# Designing a nanobody against an Arthrobacter monooxygenase

The target is the antibiotic biosynthesis monooxygenase from Arthrobacter sp. MYb227.

Target sequence: MRRRKQEESIVGKSLKQHPSNAGTPIFAEVTFCVVARYTVRKAEITTVIENLQRLSQATKLEPGNLEYHFFQNLEESSEILVFERYTDGAAFKAHRESGHFQRFAIQEVIPRLLSRSVETFTAPPSA

Starting nanobody, numbered sequentially along the chain: QVQLQESGGGLVQAGGSLRLSCAASRSISGVYGENWYRQPPGMQRELVATINLLGSAKYADSVKGRFTISRDRARNTVYLQMNSLKPEDTGVYYCNAIAESSTGFDLIDYWGQGTQVTVSS

Computed backbone of the complex, before any changes:
């Protein structure tokens, strides 16, 4: 399941990791999820959003990326949440090693943040 | 634990040059990029230059053509060459490195303590 804030059964408890789907194991399939929370200097918001759009477009072409969405907080426009889903942690590591992560995240988005936090967890596939 | 230390700041006449160094106390595993920021007197800290893992550099418009960020991996050091300095370049300069956490799932910042640059007219 995509992680909603209310679907936090994993947050308070370790769940059993399951192997790859080769051989169809009896355990539930899981995906690797990432929530990043950014606070952006107000003067930088437009630039950060533009670079997040470019990052999103490129990230969705990665074979291991399943979802990439970002959201601006309607109550506080300087806050952005990014939700990401990958086939596994190795796919997330490949994302961070990509040219588009280096170009758009490392050099444009992250240096313009006042703060960031990242949370990772596993969850069933979306749908 | 890794510590960053800036050096090379000081007082310089307008039009002069300085080279800032940011040395890590040991090699930082999993570095994704390094940055220079500055905090002018009475103002908020601002981004000056960035260099990514692949060596690509980008600069704030106010310093383009005058400043150069570079990296020496053998010395665990990042440099900021500042040429044609202006009084507006006065401030405390901070280096920052963005690296992978020990778990491999998070990014962490390392910050230096800052070095003062003062450009007199």
């Amino acid at each position: 399941m995509r992680r909603r804030k209310q679907e936090e059964s994993i947050v308070g408890k370790s769940l059993k990791q399951h192997p790859s789907n080769a051989g169809t194991p009896i355990f539930a399939e899981v995906t690797f999820c990432v929530v990043a929370r950014y606070t952006v200097r107000k003067a930088e918001i437009t630039t950060v959003i533009e670079n997040l759009q470019r990052l999103s477009q490129a990230t969705k072409l990665e074979p291991g990326n399943l979802e990439y969405h970002f959201f601006q907080n309607l109550e506080e426009s300087s806050e952005i949440l990014v939700f990401e889903r990958y086939t596994d942690g190795a796919a997330f590591k490949a994302h961070r090693e990509s040219g588009h992560f280096q170009r758009f995240a490392i050099q444009e988005v992250i240096p313009r943040l006042l703060s960031r936090s990242v949370e990772t967890f596993t969850a069933p596939p979306s749908a | 634990q890794v510590q960053l230390q800036e050096s090379g700041g000081g007082l310089v006449q307008a039009g002069g040059s300085l080279r800032l160094s940011c040395a890590a106390s040991r090699s930082i595993s999993g570095v994704y990029g390094e940055n220079w920021y500055r905090q002018p007197p009475g103002m908020q800290r601002e981004l000056v230059a960035t260099i990514n893992l692949l060596g690509s550099a980008k600069y704030a418009d106010s310093v383009k053509g005058r400043f150069t960020i570079s990296r020496d991996r053998a010395r665990n050091t990042v440099y900021l060459q500042m040429n044609s300095l202006k009084p507006e370049d006065t401030g405390v300069y901070y280096c920052n490195a963005i690296a992978e956490s020990s778990t491999g799932f998070d990014l962490i910042d390392y910050w230096g303590q800052g070095t003062q640059v003062t450009v007199s007219s």

All structures and binding changes here are computed predictions, not measurements.

## CDR3 and the neighboring loops

Problem: What do F105W, L107E and D109Y do to the nanobody?

Solution: Predicted binding is far weaker, with no reliable pose. Originally, these CDR3 positions provide packing against target F32 and G89 (F105), packing against target R96 and F101 (L107), and a salt bridge to target R116 (D109). Adding charge at a packing site while removing it from an ion pair may be costly.

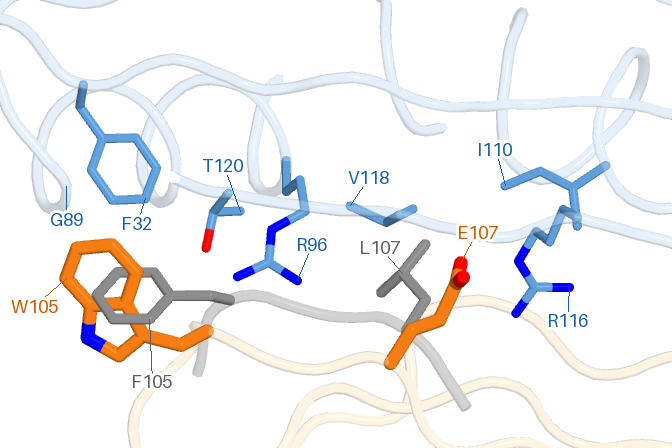
F105W and L107E, overlaid on the earlier pose near target F32, R96 and R116, with old side chains gray, new ones orange and target residues blue. Each close-up shows one of several predicted models, with close polar atoms joined by dashes; only those that persist from model to model count as bonds in the text.

Problem: How does the starting design respond to N35G, N52D and F105A?

Solution: The mutant is predicted to bind far worse and cannot be placed confidently. Glycine and alanine strip away side chains that touched target P111, F32 and G89, while aspartate may disturb position 52's hydrogen bond to target Q107.

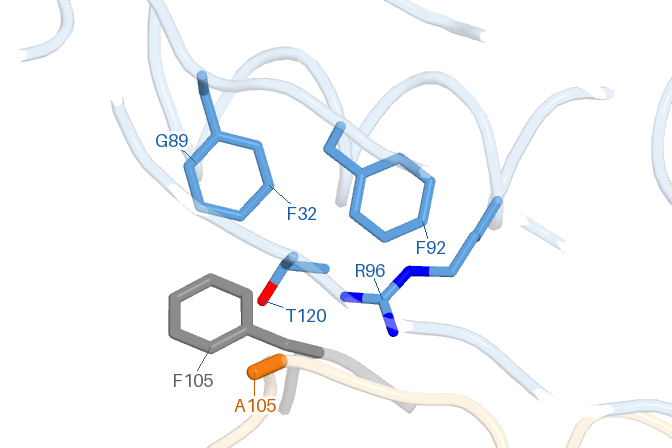
F105A beside target F32, G89 and F92.

Problem: What about L53K, E100Y and L107V?

Solution: Predicted binding is about the same, so the start remains the running best. K53 gains a salt bridge to target E97, while Y100 trades one with target K93 for packing against R96 and F101. The shorter V107 leaves those residues for target V118. Gains and losses may cancel.

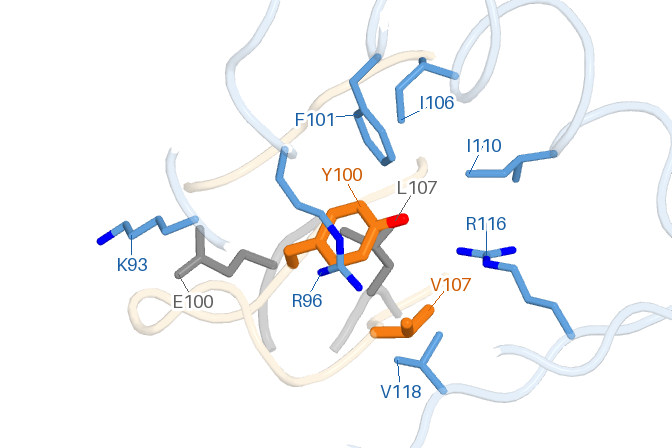
L107V and E100Y near target K93, R96, F101 and V118.

Problem: How do N52R, E100P and I108L fare?

Solution: This mutant is far inferior by the score, and its pose is uncertain. Arginine may crowd target Q107, and proline removes the charge that paired with target K93. Binder I108 had only grazed target R116.

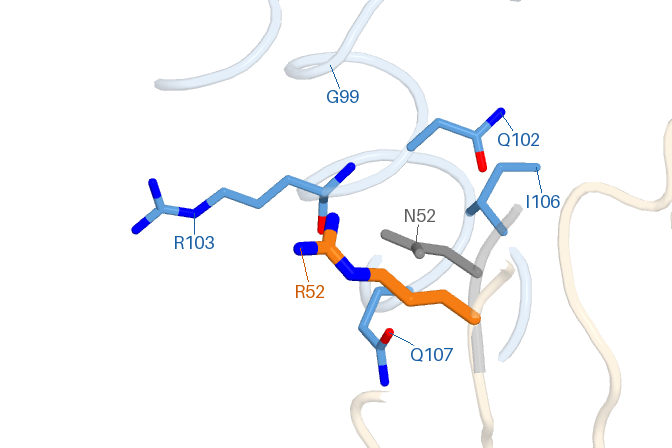
N52R near target Q102, I106 and Q107.

## CDR1, CDR2 and the aromatic site

Problem: What follows from N52S, L53I and F105Y?

Solution: The mutant is predicted to bind better and becomes the running best. Y105 retains target F32 and G89, adds packing against F92 and K93, and makes a backbone hydrogen bond with R96. That broader fit may outweigh the hydrogen bonds that binder positions 52 and 53 lose to target Q107 and Q102.

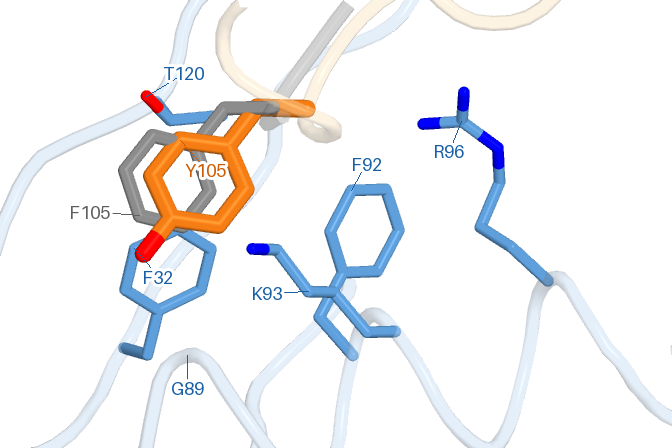
F105Y among target F32, G89, F92, K93 and R96.

Problem: On that background, what do Y32Q, S52N and I53K do?

Solution: Predicted binding is stronger, and all three carry forward. In CDR1, Q32 gives up packing against target R96 and F101 but keeps I106 and hydrogen-bonds to Q102. Binder N52 regains its hydrogen bond to target Q107, K53 still touches target Q102, and E100 pairs with target R96. Polar partners plausibly suit the target's glutamines.

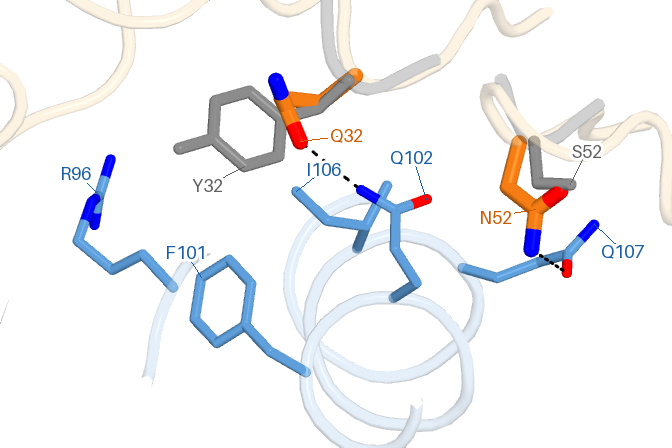
Y32Q and S52N near target Q102, I106 and Q107.

Problem: How do K53I, S56N and A57T in CDR2 compare?

Solution: The mutant is inferior by the score. Locally little changes, and I53 even adds a backbone hydrogen bond to target Q102. The cost may lie in CDR3, where Y105 and D106 lose touch with target T120 and V118.

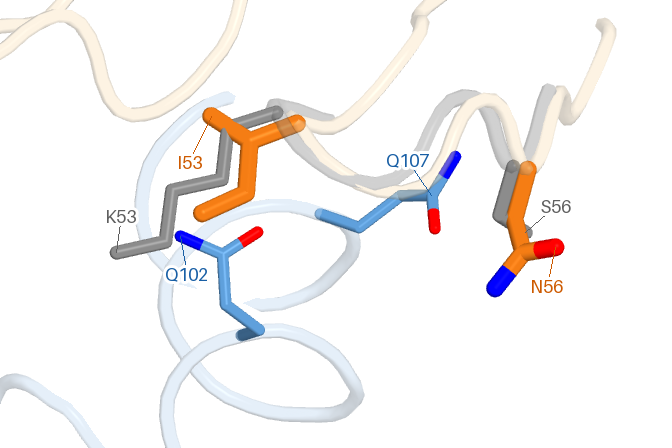
K53I and S56N beside target Q102 and Q107.

Problem: What happens with I98Y, Y105E and D109N?

Solution: Predicted binding is far weaker, and no convincing pose emerges. Glutamate replaces the ring lying against target F32 and F92, and neutral N109 cannot form the salt bridge to target R116. Tyrosine adds bulk where I98 only brushed the target.

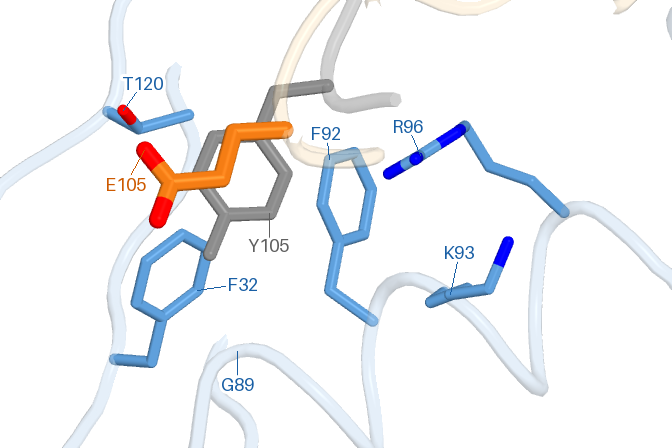
Y105E near target F32, F92 and K93.

Problem: And Q32L, K53I and Y105F?

Solution: This mutant is predicted to bind far worse. L32 can hydrogen-bond to target Q102 only through its backbone, while I53 keeps its packing. F105, lacking the hydroxyl, loses target T120, and nearby CDR3 contacts with target V118 and I106 disappear. These modest changes do not fully explain so large a drop.

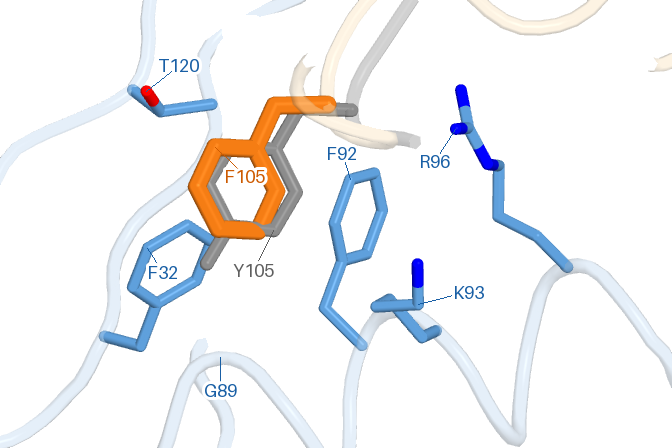
Y105F beside target F32, F92 and T120.

## CDR3 and the target's arginines

Problem: What is the effect of I98V, G104P and D106T?

Solution: Predicted binding is weaker. Position 98 stays marginal, but positions 104 and 106 lose their backbone hydrogen bonds to target R96, and T106 also loses target V118. Rigid proline and branched threonine may reshape the loop.

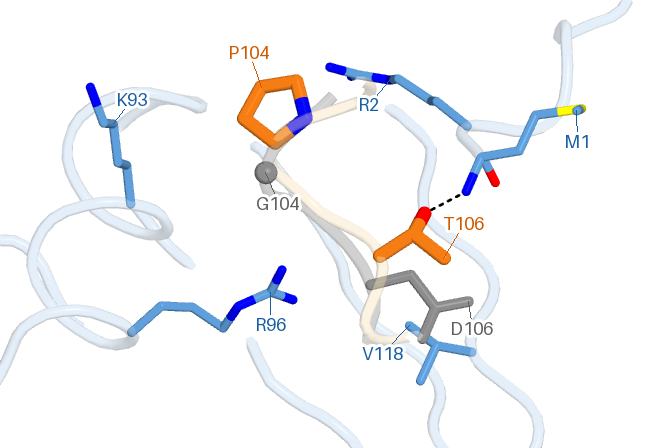
D106T and G104P near target K93, R96 and V118.

Problem: Where do N52D, Y105I and D106M lead?

Solution: The mutant is predicted to bind worse. D52 loses the hydrogen bond to target Q107. I105 picks up a backbone hydrogen bond to target R96 as M106 loses its own, but covers less than the ring did, missing target F32, K93 and T120.

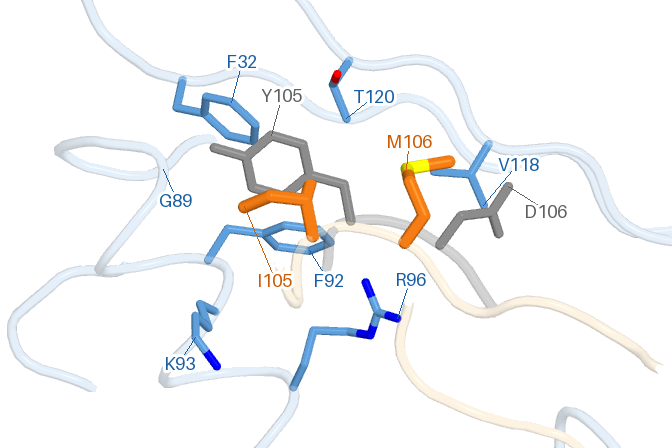
Y105I and D106M near target F32, F92, R96 and V118.

Problem: What comes of G33N, S56Q and D109N?

Solution: By the score this mutant is far inferior, with no dependable pose. The charge facing target R116 is again removed, though larger side chains near target I106 and Q107 could also contribute.

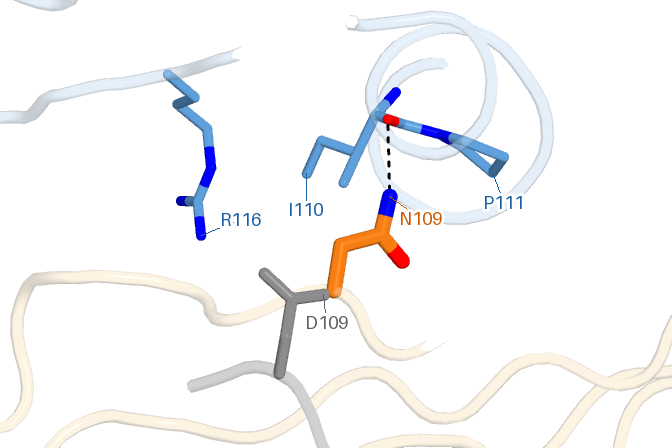
D109N beside target I110, P111 and R116.

## Around the target's glamine-bearing helix

Problem: How do the aromatic mutations Q32F, K53W and S56W fare?

Solution: Predicted binding is far weaker. The rings add packing against target R96, E97 and R103, but the binder loses its Q32 amide and the salt bridge from E100 to target R96. Extra bulk seems a poor match for this polar surface.

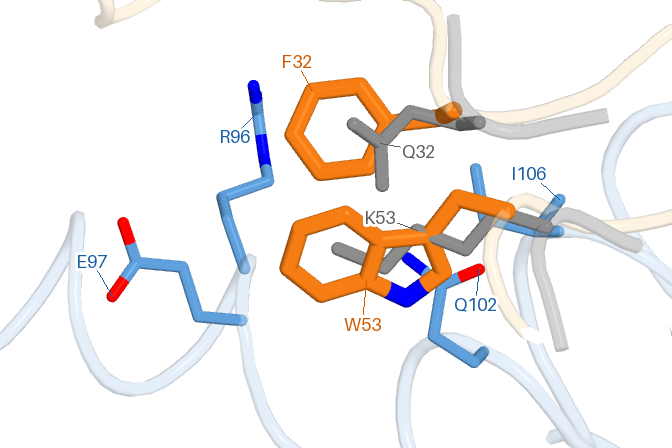
Q32F and K53W near target R96, E97, Q102 and I106.

Problem: What do N52T, E100D and T103S change?

Solution: The mutant is superior by the score and becomes the running best. T52 touches target Q107 without hydrogen-bonding, while binder T50 switches from a backbone to a side-chain hydrogen bond with Q107 and shifts its packing to target P111. D100 keeps the salt bridge to target R96, and S103 stays peripheral. The contacts do not clearly explain the gain, since T50 shifts the same way in the preceding mutant.

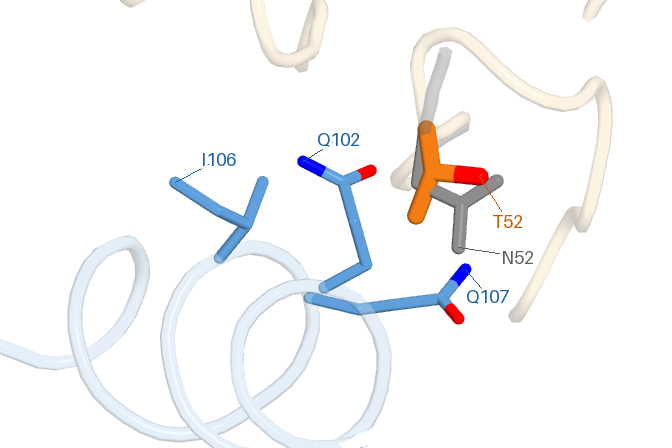
N52T near target Q102, I106 and Q107.

Problem: From there, what do Q32L, S56N and Y105F do?

Solution: The mutant is predicted to bind worse. Positions 32 and 56 lose side-chain hydrogen bonds to target Q102 and Q107, leaving backbone ones. F105 gains a backbone hydrogen bond to target R96 but again loses T120. The missing polar groups probably matter.

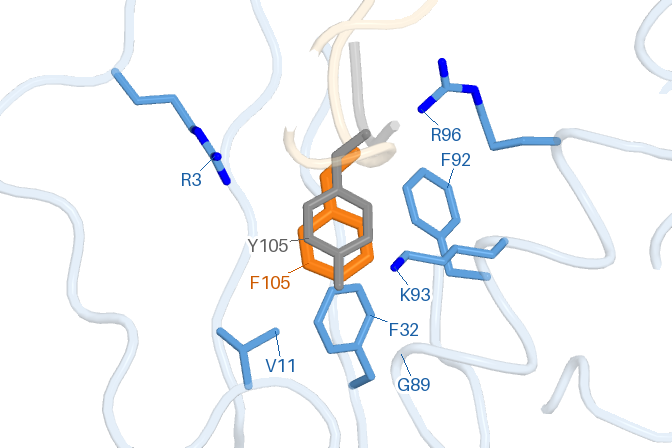
Y105F beside target F32, F92, K93 and R96.

## The whole interface

The overall best design carries Y32Q, N52T, L53K, E100D, T103S and F105Y, and is predicted to bind far better than the start, with a confidently modelled interface.

Its sequence: QVQLQESGGGLVQAGGSLRLSCAASRSISGVQGENWYRQPPGMQRELVATITKLGSAKYADSVKGRFTISRDRARNTVYLQMNSLKPEDTGVYYCNAIADSSSGYDLIDYWGQGTQVTVSS

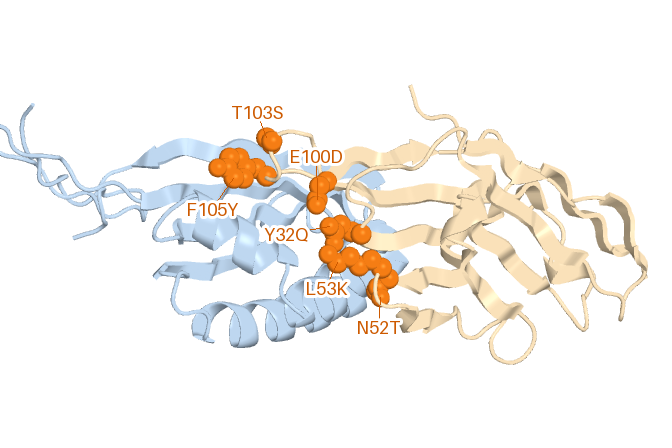
The final complex, with the target pale blue, the binder pale orange and side chains that differ from the start as orange spheres.

Because mutations come in groups, each position's preference is an inference. In CDR3, the predictions favor tyrosine at 105 against target F32, F92 and T120, an acid at 100 facing target R96, and aspartate at 109 facing target R116. Binder G104 and D106 hold target R96 through backbone hydrogen bonds, beside an aliphatic residue at 107.

In CDR1 and CDR2, they favor Q32 and K53 against target Q102, and small, neutral polar residues at 50, 52 and 56 around target Q107. Binder K58 pairs with target E108, and framework Y37 and L47 cover target P111, though these three are never varied.

The predictions disfavor mutants that remove the Y105 ring or hydroxyl, neutralize D109, put charge at 52, place proline at 100 or 104, or crowd the target's glutamines with large aromatics.